Shaping a Minibinder for a Streptomyces Acyl Carrier Protein

A serine at the start of a helix, set between an aspartate and a leucine, is the most distinctive residue of the site examined here. It belongs to the target, an acyl carrier protein from Streptomyces, and in this family the serine of that motif normally bears the phosphopantetheine arm. The binder is a helical miniprotein of 86 residues. Every effect on binding described here comes from computation rather than experiment, as does every structure.

Target sequence: MSALYDSVVEVIATRFGLIRDTVTADATFDDLGLDSLSQIELVTALRKRLGADIDDEEMAELSSVGEVVAALEAKGLTVA

Starting binder sequence: SREERILASIKKLYEISVRRLLEKYRRLVKKDPDHEAVKREIQRRFEHFIVRAVPFFAPGFSKEAQLRIQEYYIEEFNKILDKEAQ

In the starting complex, Leu13 on the binder's first helix rests against that serine, Ser36, and against the target's Leu37 and Ile40. From the binder's second helix, Phe49 meets Leu37, and Phe56 meets both Leu37 and Ile40. Salt bridges surround this nonpolar patch, joining the binder's Lys12, Arg19, Arg27 and Arg52 to the target's Glu57, Glu61, Asp30 and Asp35, respectively. Each trial mutates the best design so far, called the incumbent, and is judged against it.

Trial 1 tests H48R, a variant we would expect to bind about as well as the incumbent. His48, on the binder's second helix, only grazes the target's Asp35. An arginine could in principle pair with that carboxylate, but Arg48 settles on no target residue. Placing opposite charges near each other does not guarantee a salt bridge, and the starting design remains the incumbent.

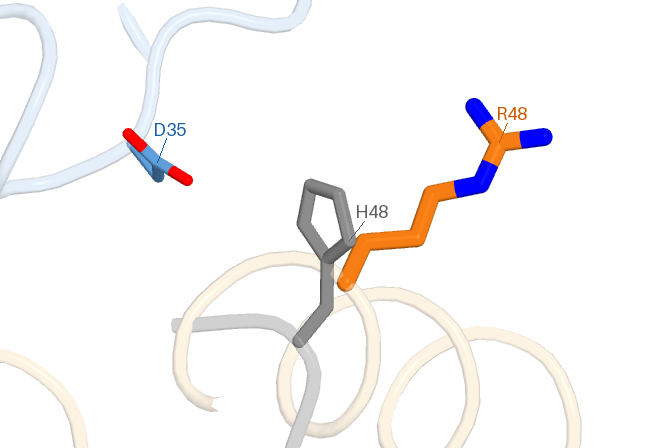
H48R is shown beside the target's Asp35, with the old side chain in gray, the new one in orange and the target in blue. Only one of the repeated predictions is pictured each time, with dashes for its possible hydrogen bonds; the discussion ignores those that don't recur across predictions.

Trial 2 makes R20V, which the model sees as a large loss for binding. Arg20 reaches from the binder's first helix to form a hydrogen bond with the target's Gln39. With valine there, the binder cannot be placed reliably on the target. A short, branched hydrocarbon has neither the reach nor the polar tip of arginine, which may explain the loss. Arg20 stays.

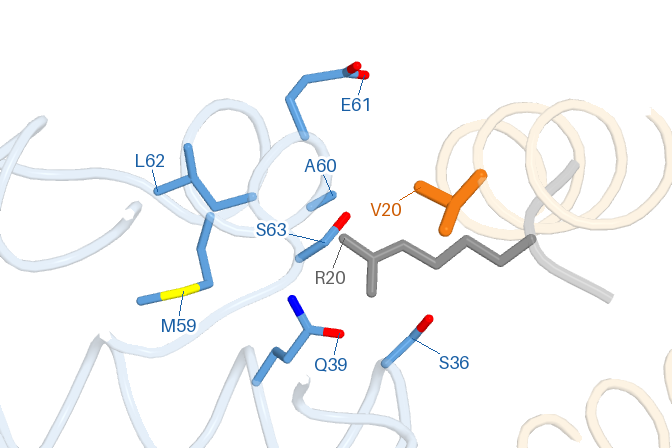
R20V is shown among target residues including Ser36, Gln39 and Ala60.

In trial 3, with S17E, predicted binding improves. Ser17, on the binder's first helix, only brushes the target's Ser36, whereas Glu17 lies against it and forms hydrogen bonds with its side chain and backbone. Backbone amides at the start of a helix often welcome a carboxylate, and this benefit seems to outweigh repulsion from the target's nearby Asp35. The binder's Lys24 and Arg45 also gain salt bridges to the target's Asp30. S17E is carried forward.

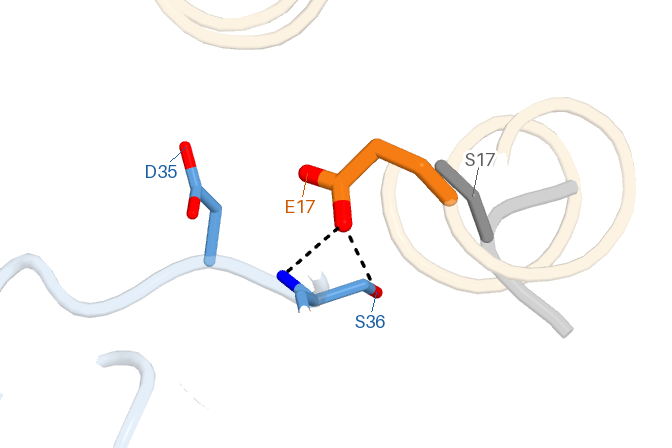
S17E is shown with the target's Asp35 and Ser36.

Trial 4 combines I16V, R27N, R52L and F56L, and we would expect much weaker binding than the incumbent's. Beforehand, the binder's Ile16 lightly touches the target's Ser36 and Ala60, its Arg27 and Arg52 pair with the target's Asp30 and Asp35, and its Phe56 covers the nonpolar patch. Afterward, no dependable arrangement of the complex emerges. Removing positive charges while shrinking nonpolar side chains plausibly costs too much, but no single mutation can be blamed. All four are dropped.

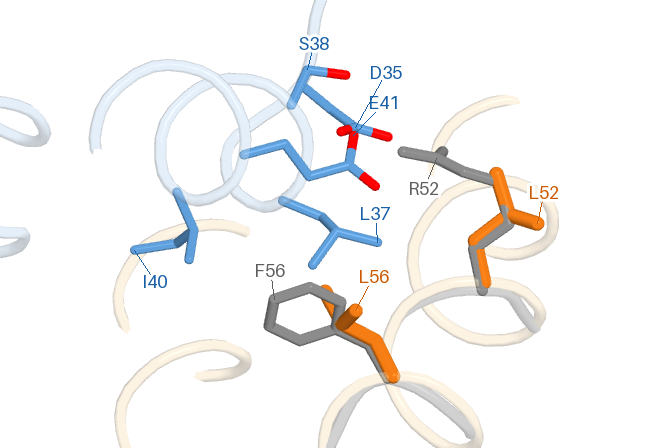
R52L and F56L, with the variant laid onto the earlier design's pose, are shown near the target's Asp35, Leu37 and Ile40.

Trial 5 makes K30A, which by the model's reckoning is of little consequence for binding. This position on the binder's first helix has no lasting contact with the target as either lysine or alanine. Even against an acidic site, a positive charge without a partner appears to add little. The incumbent stands.

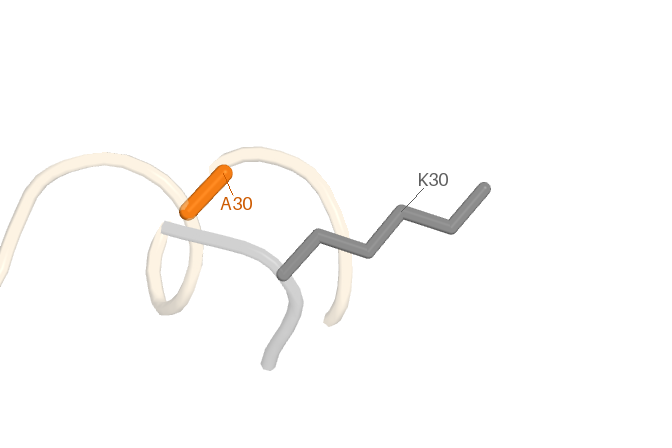
K30A is shown with no target residue close enough to be drawn.

In trial 6, with I74R, predicted binding is essentially unaffected. Exchanging a nonpolar side chain for a charged one is chemically drastic, but the position lies on the binder's third helix, and neither residue engages the target. The mutation is not kept.

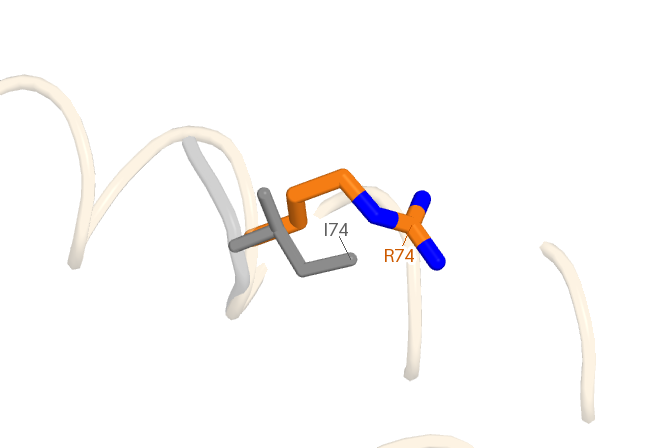
I74R is shown without target residues, since none lies near enough.

Trial 7 tests L13D, for which we would expect far weaker binding than the incumbent's. The binder's Leu13 fits against the target's Ser36, Leu37 and Ile40. Aspartate trades that packing for a hydrogen bond to Ser36, while the binder's Glu17 loses its packing against the same serine and Arg20 loses a hydrogen bond to it. The new polar contact is probably poor compensation for putting a charge against a nonpolar surface. Leu13 is retained.

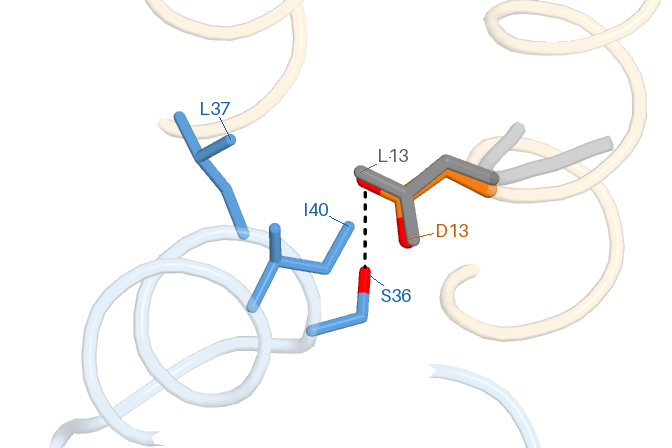
L13D is shown with the target's Ser36, Leu37 and Ile40.

Trial 8 makes E17N, which the calculation treats as a heavy loss for binding. The binder's Asn17 only skims the target's Asp35 and Ser36, without the hydrogen bonds that glutamate makes, and the bond from the binder's Arg20 to Ser36 also disappears. Asparagine relieves the repulsion from Asp35, but it is shorter and a weaker acceptor, and those shortcomings seem to matter more. Glu17 stays.

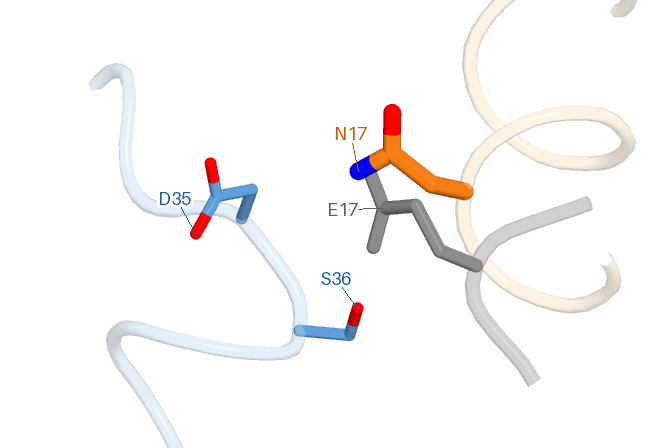
E17N is shown next to the target's Asp35 and Ser36.

In trial 9, with I16R, computed binding improves. Ile16, on the binder's first helix, makes only glancing contact with the target's Ser36 and Ala60. Arg16 packs against both and forms a salt bridge with the target's Glu57. Arginine likely suits this spot because its long stem supplies packing while its tip reaches an acid. The gain comes even though the binder's Arg20 gives up its hydrogen bonds to the target's Ser36 and Gln39. I16R joins S17E in the incumbent.

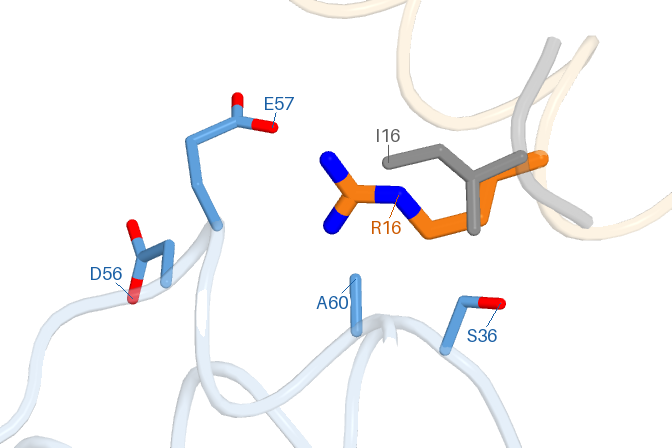
I16R is shown with the target's Ser36, Asp56, Glu57 and Ala60.

Trial 10 tests E41K, and we would expect binding on par with the incumbent's. Neither side chain at this position on the binder's second helix holds a contact with the target. The salt bridge between the binder's Arg45 and the target's Asp30 is lost at no evident cost, perhaps because that aspartate has other basic partners. The incumbent is unchanged.

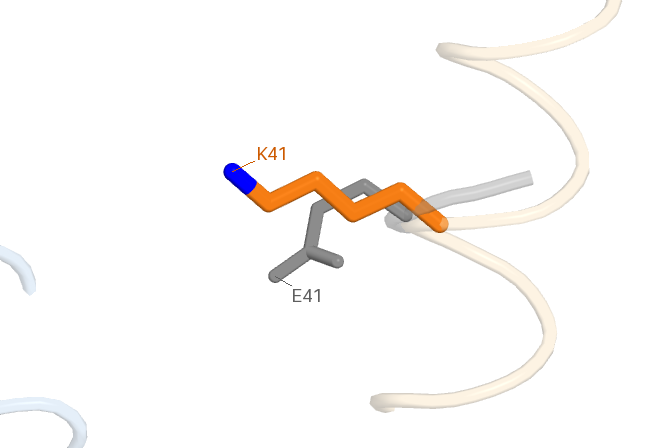
E41K is shown with no target residue within drawing distance.

Trial 11 makes I80L, which the model regards as neutral for binding. The mutation swaps one nonpolar isomer for another on the binder's third helix, and neither has a steady partner on the target. Ile80 remains.

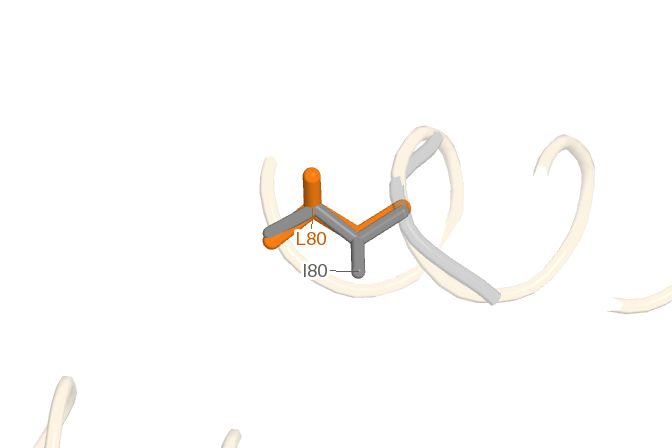
I80L is shown alone, as no target residue is close enough to include.

In trial 12, with R52E, predicted binding suffers. Arg52, on the binder's second helix, forms a salt bridge with the target's Asp35 and lies against its Leu37. Glu52 loses the bridge and keeps only a faint touch on Leu37. Unlike the binder's Glu17, this carboxylate gains no hydrogen bonds to the target, so presumably nothing offsets the lost pairing and packing. Arg52 is kept.

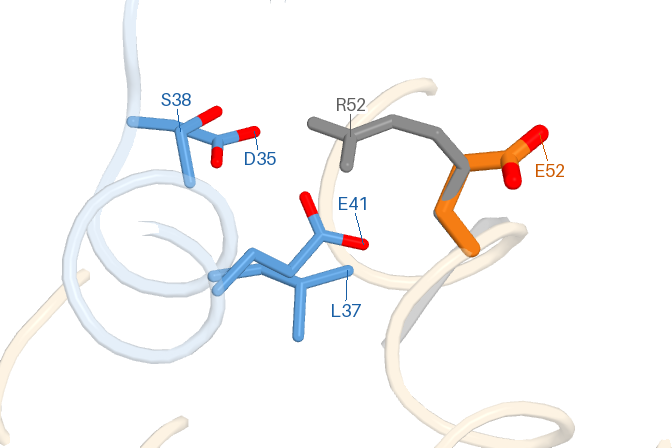
R52E is shown with the target's Asp35, Leu37, Ser38 and Glu41.

Trial 13 combines E15L, R20K, L28E and E84A, and we would expect stronger binding than the incumbent's. Of these binder positions, only 20 makes steady contact. Arg20 by now pairs with the target's Asp30, bonds to the backbone of Leu34 and rests on Asp35, whereas Lys20 forms a hydrogen bond with the target's Gln39. Positions 15 and 28 on the binder's first helix and 84 on its third lack target partners before and after. It is tempting to credit the lysine, but no variant isolates it, and the contacts alone do not explain the gain. All four mutations are carried forward.

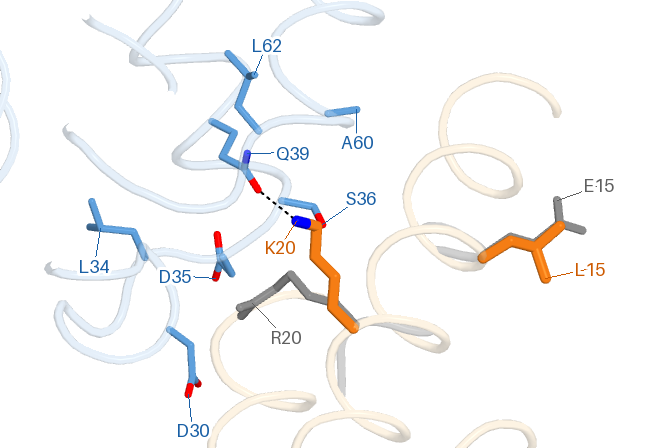
R20K and E15L are shown with target residues including Asp30, Leu34, Asp35 and Gln39.

Trial 14 makes R16F, which in the model's view is a loss for binding. The binder's Phe16 still meets the target's Ala60, but it lacks arginine's packing on Ser36 and salt bridge to Glu57. Elsewhere the binder's Lys12 gains packing on Glu57 and its Arg19 pairs with the target's Glu61, without making up the difference. Bulk alone seems insufficient at position 16, and the arginine stays.

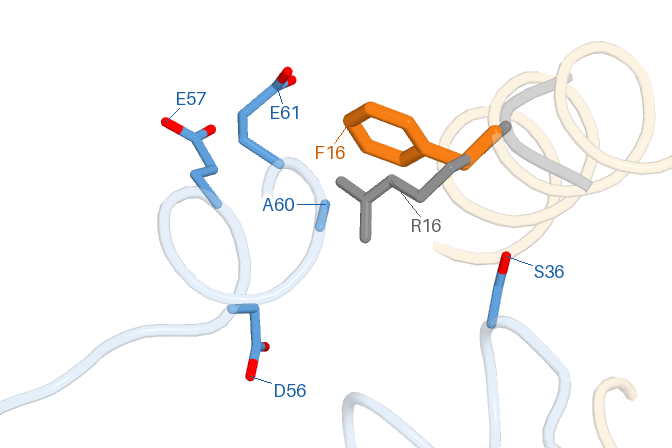
R16F is shown with target residues including Ser36, Glu57, Ala60 and Glu61.

In trial 15, with E17L, predicted binding suffers severely. In the incumbent, Glu17 nestles against the target's Asp35 and Ser36 and bonds to the serine's side chain and backbone. The leucine variant yields no trustworthy placement on the target. Since leucine is of comparable size but has no polar group in its side chain, the result suggests that hydrogen bonding is central to glutamate's role. Glu17 is retained.

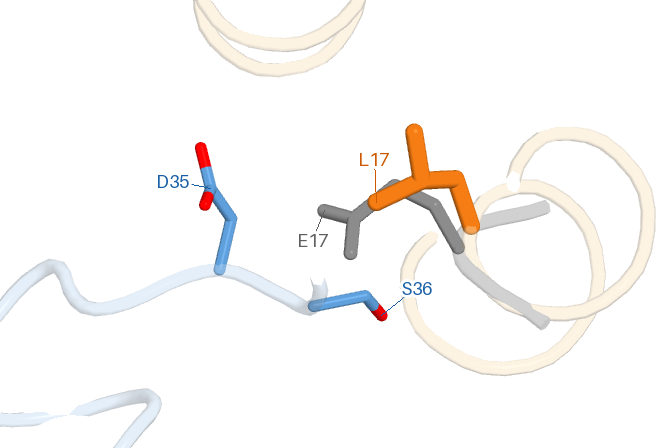
E17L, with the variant laid onto the earlier design's pose, is shown beside the target's Asp35 and Ser36.

Trial 16 combines R44K, F56Y, E76R and A84E, and we would expect binding much like the incumbent's. The binder's Tyr56 covers the target's Leu37 and Ile40 as phenylalanine does, suggesting that either aromatic ring can serve. Position 44 on the binder's second helix and positions 76 and 84 on its third have no persistent target contact in either form. None of these mutations is adopted.

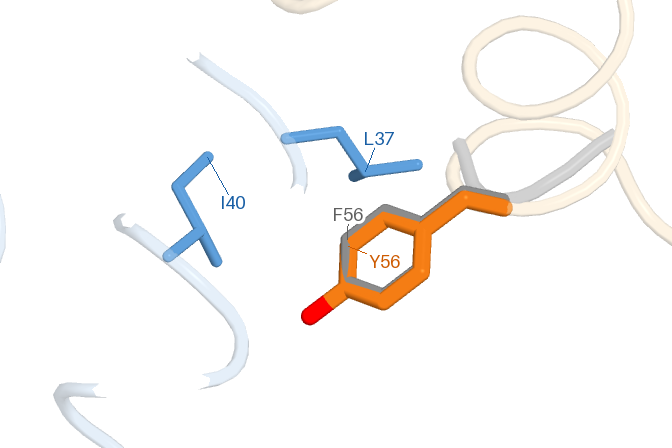
F56Y is shown with the target's Leu37 and Ile40.

The best design overall is therefore the one from trial 13, which carries E15L, I16R, S17E, R20K, L28E and E84A. Its interface is modelled with confidence, and it is predicted to bind far better than the starting design.

Final binder sequence: SREERILASIKKLYLREVRKLLEKYRREVKKDPDHEAVKREIQRRFEHFIVRAVPFFAPGFSKEAQLRIQEYYIEEFNKILDKAAQ

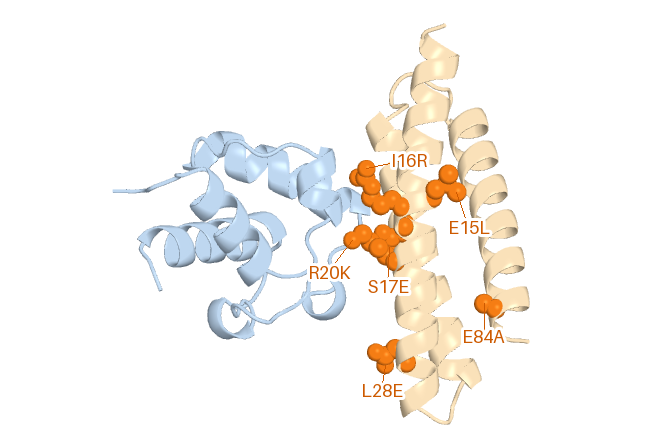
The whole final complex is shown with the target in pale blue, the binder in pale orange and the side chains that differ from the start as orange spheres.

The predictions favor a binder that covers the target's Leu37 and Ile40 with nonpolar side chains and offers polar partners around them. On the binder, Leu13, Phe49 and an aromatic ring at 56 supply the cover, although position 49 is untested. Position 17 does best with glutamate, which bonds to the target's Ser36, and position 16 with arginine, which combines packing with a salt bridge to the target's Glu57. Position 20 appears to need a long, basic side chain. The binder's Arg52 pairs with the target's Asp35, while its Lys24, Arg27 and Arg45 gather at the target's Asp30 and its Lys12 joins Arg16 at Glu57.

The predictions disfavor an acid at binder position 13 or 52, a shorter or nonpolar residue at 17, phenylalanine at 16 and valine at 20. Single mutations away from the interface change little. Against this acidic target, a charge of either sign appears useful chiefly where it reaches a specific partner.